# Side-chain changes in a nanobody directed at a Methanoregula tetratricopeptide repeat protein

A helical surface that mixes aromatic rings with charged side chains poses a chemical problem: a binder must cover the nonpolar parts without stranding polar groups away from water. The target here, a tetratricopeptide repeat protein from Methanoregula, presented such a surface to a nanobody. All structures were predicted and all outcomes computed at the modelled interface, rather than measured.

Target sequence, possibly one domain of the protein: MEWIYAKGIPIEAQYLYRKALDYSQRGRDDEALKYLRQSVIIAPGYAKAFFEMGNCCARLGRFDEAREKYERATHIDPRVPAHA

Starting nanobody: QVQLVESGGGSVQAGGSLRLSCAASGKTLSSYVLGWFRQAPGKEREGVAALAPKVGFSYYADSVKGRFTVSLDNAKNTVYLQMNSLKPEDTALYYCAADSGGGYITLRPGSYDYWGQGTQVTVSA

Co-folded model of the target and the binder:
Amino acid sequence: MEWIYAKGIPIEAQYLYRKALDYSQRGRDDEALKYLRQSVIIAPGYAKAFFEMGNCCARLGRFDEAREKYERATHIDPRVPAHA
Amino acid sequence: QVQLVESGGGSVQAGGSLRLSCAASGKTLSSYVLGWFRQAPGKEREGVAALAPKVGFSYYADSVKGRFTVSLDNAKNTVYLQMNSLKPEDTALYYCAADSGGGYITLRPGSYDYWGQGTQVTVSA
Repeated sequence: MEWIYAKGIPIEAQYLYRKALDYSQRGRDDEALKYLRQSVIIAPGYAKAFFEMGNCCARLGRFDEAREKYERATHIDPRVPAHA
Repeated sequence: QVQLVESGGGSVQAGGSLRLSCAASGKTLSSYVLGWFRQAPGKEREGVAALAPKVGFSYYADSVKGRFTVSLDNAKNTVYLQMNSLKPEDTALYYCAADSGGGYITLRPGSYDYWGQGTQVTVSA
């Protein structure tokens, strides 16, 4: 499968990330997580998406999962939390 | 509501260490996202470190990674910033802050609801 990329991330992964942000802004973190999971399947190096999964998990009270996602995000890109 | 009071600031030579304290009254800090910020004269307030105790995750600005450590003592309801290998560019007024509503770790000052009045740190060459 061939993807179209912007800034090194497939555009479809970025669309799913943006859709997830819309859900999280409306307090629907469980649905945001569904789109973020799809986003990181397409783009396993999408540090911002993992960081946002951490945020969603933390708001849902899933603290161990939040830590795992934050650690994954900062492992991929140590600067990602400075821009969130 | 939570009230935050910083202490531990002072003057130190470059290469030295200081530990800042931020004692809280009213509510226990473990349920907050906690941050340390600093502001030098003529500059914008910038995030230094953040801690989400429930998550067990902390984050640091690039300029302080490896030198500063944030921690929380639940029994004393006090958050600390241990500052090692201090440099003149670390000179600033340091603030602690707490966010009850965000639910996520951040170095953005606008995300924090409660602020202390600050403690001055001065590092001489």

Numbering runs sequentially along each chain and follows no antibody scheme. In the starting model, the binder's CDR2 loop placed Lys54 against target Phe63, Val55 against Ala66, Arg67 and Tyr70, Phe57 against Tyr70 and Glu71, and Tyr59 against Pro81. From the binder's CDR3, Tyr104 met target Asn55, Ile105 met Phe51 and Tyr70, and Arg108 hydrogen-bonded to the backbone of His83 and Ala84. Binder framework residue Asp62 formed a salt bridge with target Arg79.

## F57L

Replacing binder Phe57 with leucine made predicted binding far weaker. The phenyl ring had rested against target Tyr70 and Glu71, whereas the variant could not be placed reliably. Since leucine is also hydrophobic, the loss suggested that the ring's size or flatness mattered.

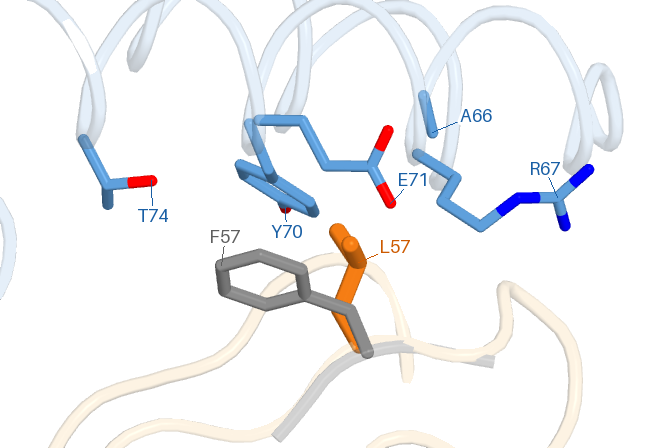
F57L laid onto the earlier design's pose, with the old side chain in gray, the new one in orange and target residues, including Tyr70 and Glu71, in blue. Dashes in these pictures mark polar contacts in a single prediction; some don't hold up in repeat predictions, and the text doesn't count them.

## F57M

With methionine at binder position 57, predicted binding was weaker than for the starting design. No dependable model showed what replaced the ring's contacts with target Tyr70 and Glu71. The penalty was smaller than with leucine, perhaps because a longer, flexible chain can cover more of the space a ring leaves.

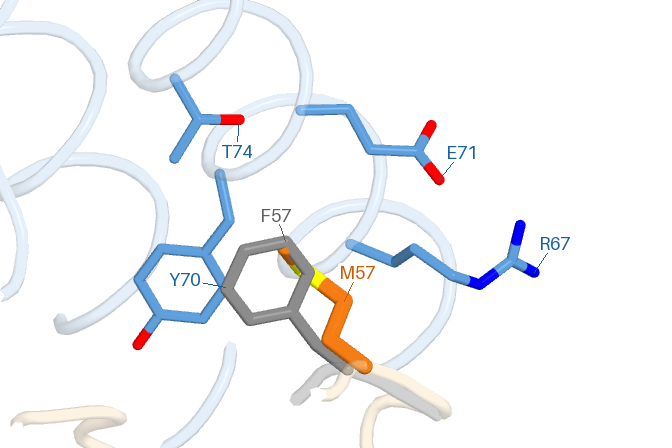
F57M beside target Arg67, Tyr70, Glu71 and Thr74.

## V55L/R108Y

Changing binder Val55 to leucine and Arg108 to tyrosine gave much weaker predicted binding. Valine had nestled among target Ala66, Arg67 and Tyr70, its backbone hydrogen-bonded to Arg67, while arginine had reached the end of the target chain. The variant's position was uncertain, and the loss could not be assigned to either change.

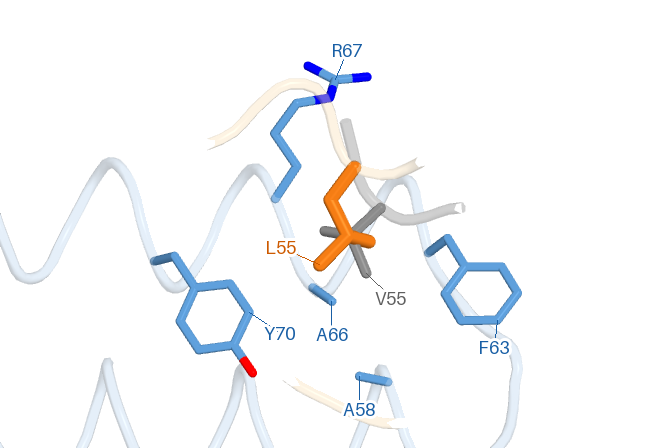
The V55L change among target Phe63, Ala66, Arg67 and Tyr70.

## F57V

Predicted binding was far weaker when binder Phe57 became valine. No trustworthy arrangement of the complex emerged. Valine is short and branches near the backbone, so it probably could not span target Tyr70 and Glu71 as the ring had.

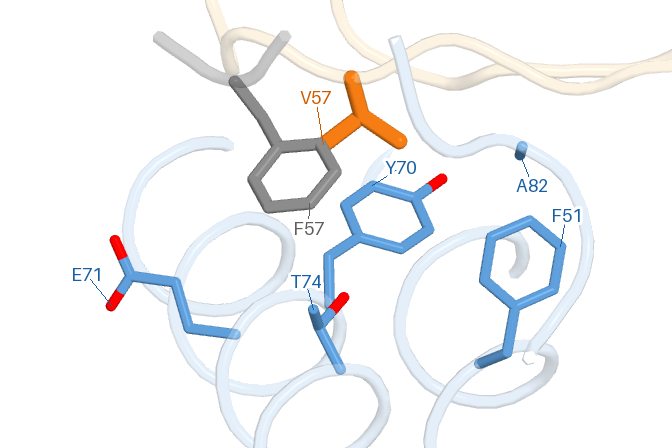
F57V with target Tyr70, Glu71 and Thr74.

## F57Y

Tyrosine in place of binder Phe57 weakened predicted binding. The change kept the ring that had lain against target Tyr70 and Glu71, but the new contacts could not be established. An added hydroxyl needs room and is costly to remove from water, either of which might explain the loss.

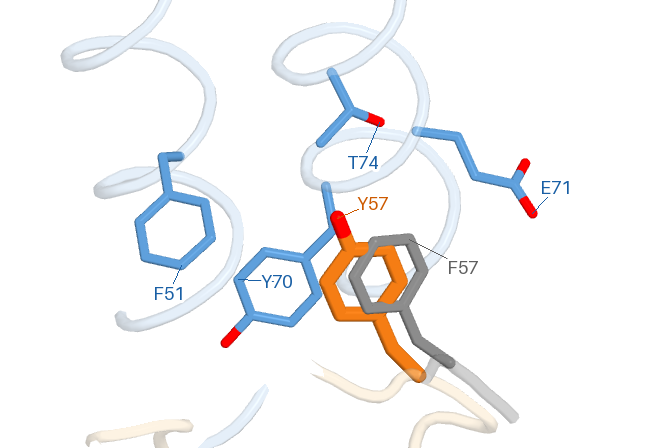
F57Y near target Phe51, Tyr70, Glu71 and Thr74.

## F57D/Y104N

This step put aspartate at binder position 57 and asparagine at 104, and predicted binding became far weaker. Small polar groups replaced the rings that had touched target Tyr70, Glu71 and Asn55, leaving the binding geometry unresolved. Aspartate may have been repelled by target Glu71, although the two changes were not separated.

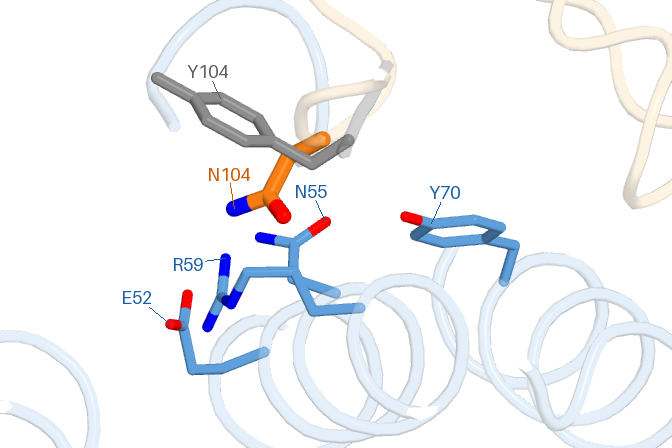
The Y104N change laid onto the earlier design's pose, with target Glu52, Asn55, Arg59 and Tyr70.

## Y104W

Exchanging binder Tyr104 for tryptophan left predicted binding about the same. The larger ring kept the contact with target Asn55 and also reached Arg59, so touching more of the target did not in itself bring a gain. The starting nanobody remained the best design so far.

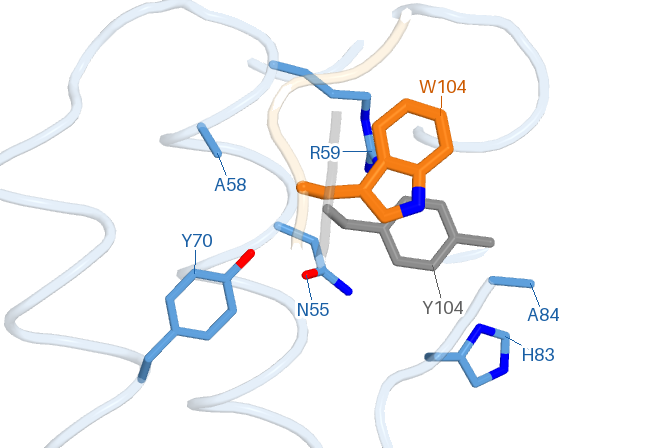
Y104W alongside target Asn55, Ala58 and Arg59.

## D99S

Predicted binding grew stronger when Asp99 in the binder's CDR3 became serine. Neither residue made a persistent contact with the target, so the contacts did not explain the gain. Removing a charge may have altered the loop's preferred shape. D99S was carried forward.

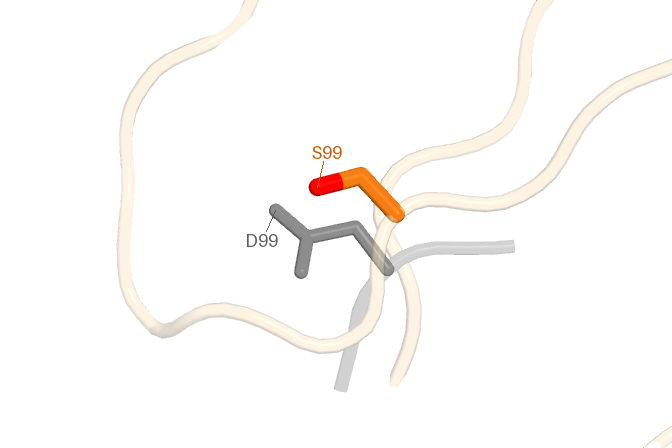
D99S, with no target residue near enough to be drawn.

## V55F/G56E

Phenylalanine at binder position 55 together with glutamate at 56 made predicted binding much weaker than for the D99S design. Val55 had fitted against target Ala66, Arg67 and Tyr70, and Gly56 had only grazed Arg67. The variant found no convincing placement. Crowding by the ring and loss of glycine's backbone freedom were both plausible causes.

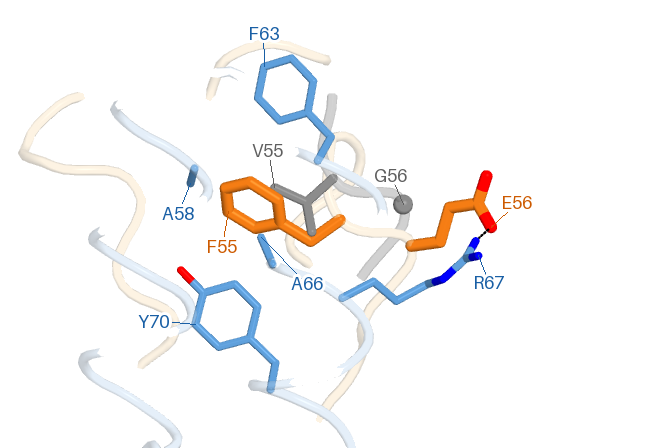
V55F/G56E with target Phe63, Ala66, Arg67 and Tyr70.

## F57Y in the D99S design

Tyrosine at binder position 57, now alongside Ser99, again gave weaker predicted binding. Here the model was interpretable: the ring still lay against target Tyr70 and Glu71, and the residue gained a hydrogen bond to target Thr74. That bond presumably failed to repay the cost of desolvating or accommodating the hydroxyl.

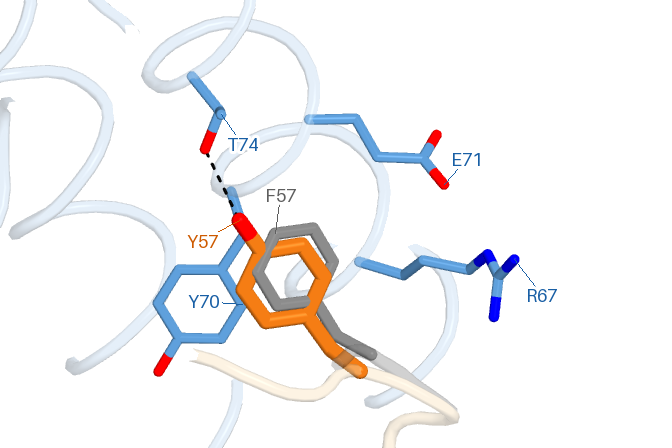
F57Y beside target Arg67, Tyr70, Glu71 and Thr74.

## V55Y

Converting binder Val55 to tyrosine weakened predicted binding sharply. The variant's contacts could not be determined with confidence. Because this change came alone, it suggested more directly that the space bounded by target Ala66, Arg67 and Tyr70 was ill suited to a large ring with a polar tip.

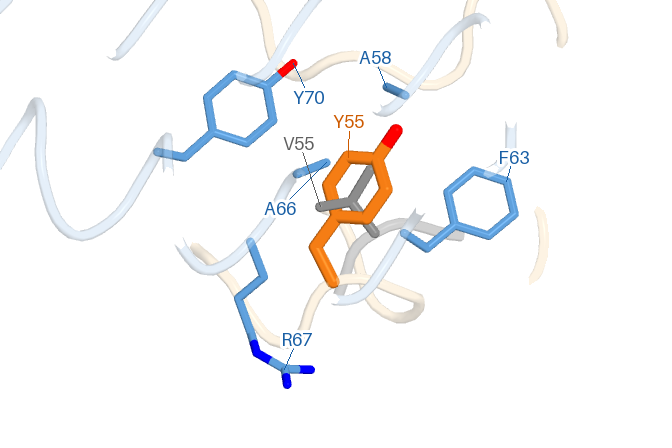
V55Y among target Phe63, Ala66, Arg67 and Tyr70.

## F57N

Asparagine at binder position 57 led to far weaker predicted binding. The model did not settle on a reliable complex. A small polar amide probably offered little substitute for the broad nonpolar face that phenylalanine had presented to target Tyr70 and Glu71.

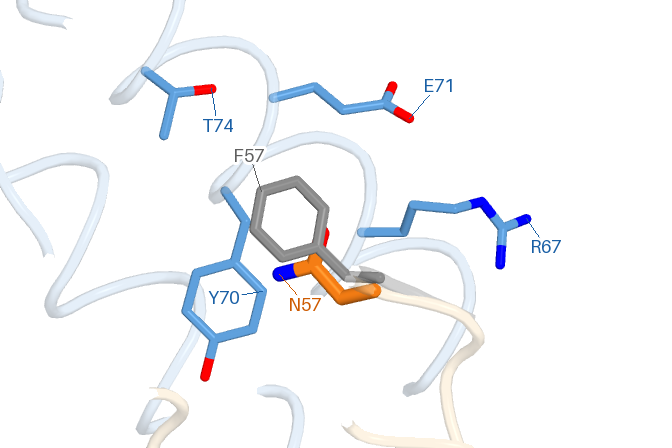
F57N laid onto the earlier design's pose, near target Tyr70, Glu71 and Thr74.

## V55T

When binder Val55 became threonine, predicted binding was much weaker. Valine's contacts with target Ala66, Arg67 and Tyr70 gave way to an uncertain arrangement. Threonine has nearly the same shape but carries a hydroxyl in place of a methyl, which implied that this site needed nonpolar character as well as a suitable size.

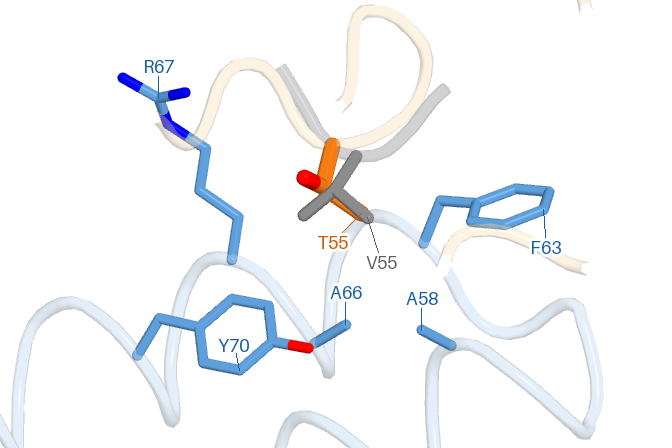
V55T with target Ala66, Arg67 and Tyr70.

## R108S

Shortening binder Arg108 to serine left predicted binding essentially unchanged. Arginine had hydrogen-bonded to the backbone of target His83 and Ala84 and leaned on Ala84, while serine made no lasting contact. These interactions at a possibly mobile chain end apparently contributed little. The change was not kept.

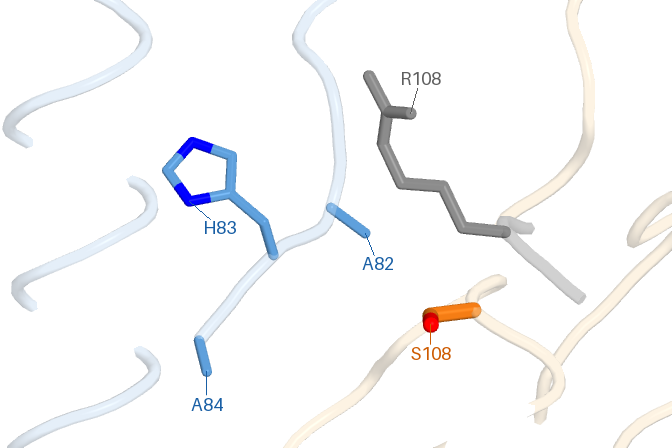
R108S near target Ala82, His83 and Ala84.

## K54G

Far weaker predicted binding followed the replacement of binder Lys54 with glycine. Lysine had lain against target Phe63, and the variant could not be positioned with any certainty. Although charged at its tip, lysine has a hydrocarbon stem that can cover a ring. Glycine removed that stem and may also have loosened CDR2.

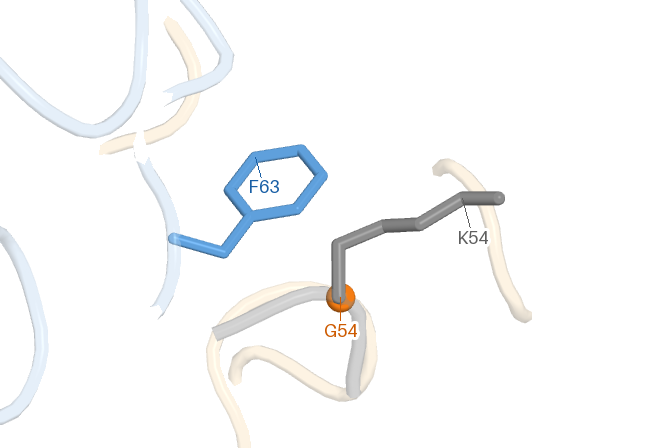
K54G beside target Phe63.

## I105F

Phenylalanine in place of binder Ile105 strengthened predicted binding. It preserved isoleucine's contacts with target Phe51 and Tyr70 and extended to Pro81. Aromatic faces pair well with other aromatic rings and with proline, so the larger side chain probably filled this nonpolar patch more completely. D99S/I105F became the best design so far.

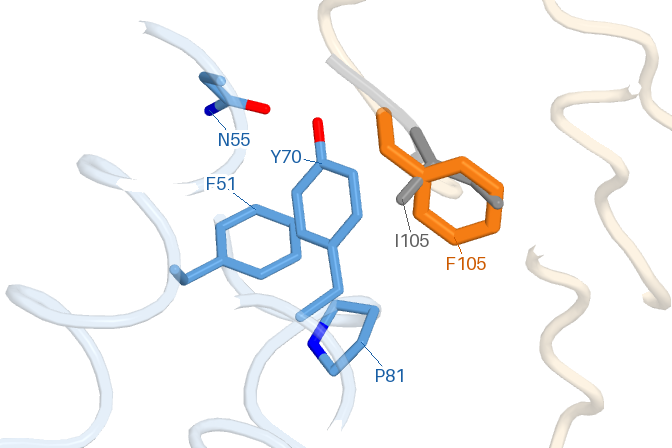
I105F among target Phe51, Asn55, Tyr70 and Pro81.

## G102R

Predicted binding stayed about level when binder Gly102 became arginine. Like glycine, the new residue only brushed target Arg59, so the long side chain seemed to be tolerated without finding a useful partner. The change was not adopted at this step.

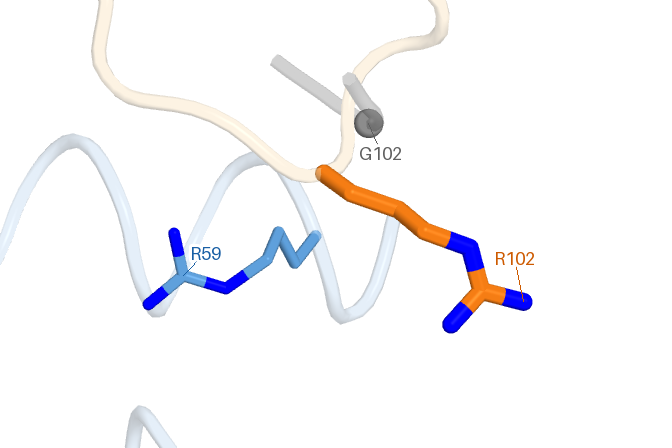
G102R near target Arg59.

## G102R/G103F

Arginine at binder position 102 combined with phenylalanine at 103 made predicted binding far stronger. The glycines had made only glancing contact, Gly102 with target Arg59 and Gly103 with target Asn55. Now Phe103 lay against target Ala58 and Arg59, with a backbone hydrogen bond to Arg59. Binder Arg102 hydrogen-bonded to both the backbone and side chain of target Ser24, and rested against Arg59 despite their like charges.

Elsewhere, binder Tyr59 gained contact with target Thr74, and binder Tyr104 with target Ala84. The salt bridge from binder Asp62 to target Arg79 disappeared, as did the contact of binder Leu107 with target Ala82. Since G102R alone had been neutral, the gain depended on G103F, but whether phenylalanine would have sufficed alone was not tested. It may have reshaped the loop so that arginine could reach the target. Both changes were kept.

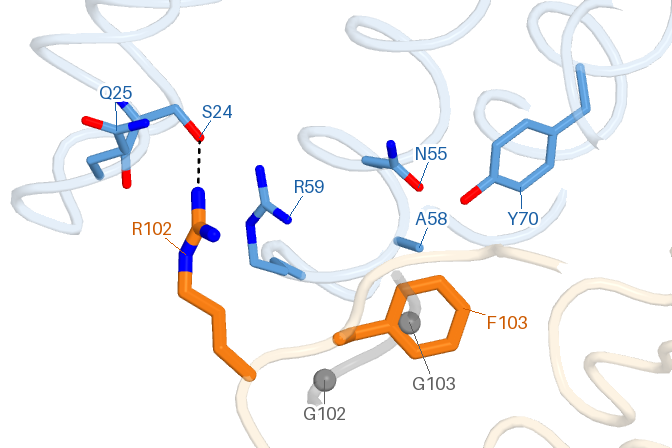
G102R/G103F with target Ser24, Asn55, Ala58 and Arg59.

## The D99S/G102R/G103F/I105F design

The best design overall combined D99S, G102R, G103F and I105F. Its predicted binding was far stronger than that of the starting nanobody, and its interface was modelled with confidence.

Final sequence: QVQLVESGGGSVQAGGSLRLSCAASGKTLSSYVLGWFRQAPGKEREGVAALAPKVGFSYYADSVKGRFTVSLDNAKNTVYLQMNSLKPEDTALYYCAASSGRFYFTLRPGSYDYWGQGTQVTVSA

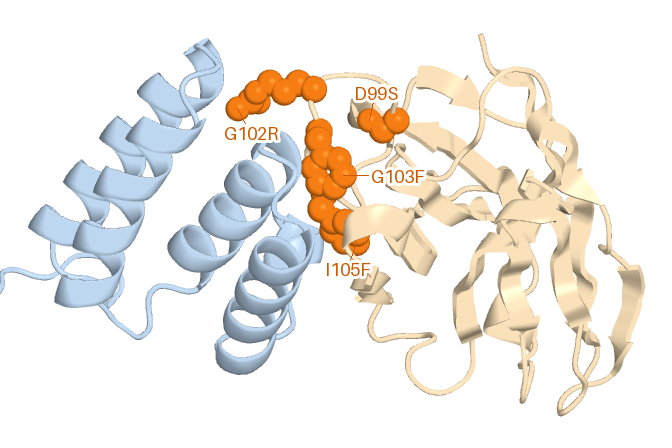
The whole final complex, with the target in pale blue, the binder in pale orange and the side chains that differ from the start as orange spheres.

## What the predictions favored at this site

The predictions favored close nonpolar packing around target Tyr70. In the binder's CDR2, this meant a small hydrophobic valine at 55, phenylalanine at 57, and a side chain at 54, here lysine, able to cover target Phe63. Binder Tyr59, which was never varied, extended the final interface over target Thr74, Pro78, Pro81 and Ala82 and hydrogen-bonded to the Pro78 backbone.

In the binder's CDR3, they favored phenylalanine at 105 against target Phe51, Tyr70 and Pro81, and phenylalanine at 103 against target Ala58 and Arg59, paired with an arginine at 102 that reached target Ser24. Serine was preferred to aspartate at binder position 99, while 104 accepted tyrosine or tryptophan and 108 accepted arginine or serine.

The models argued against glycine at binder position 54, polar or bulky residues at 55, and every replacement tried at 57, especially the shorter ones. Hydrogen bonds alone were a poor guide, since predicted binding weakened when one was added to target Thr74 and held steady when those to the end of the target chain were lost.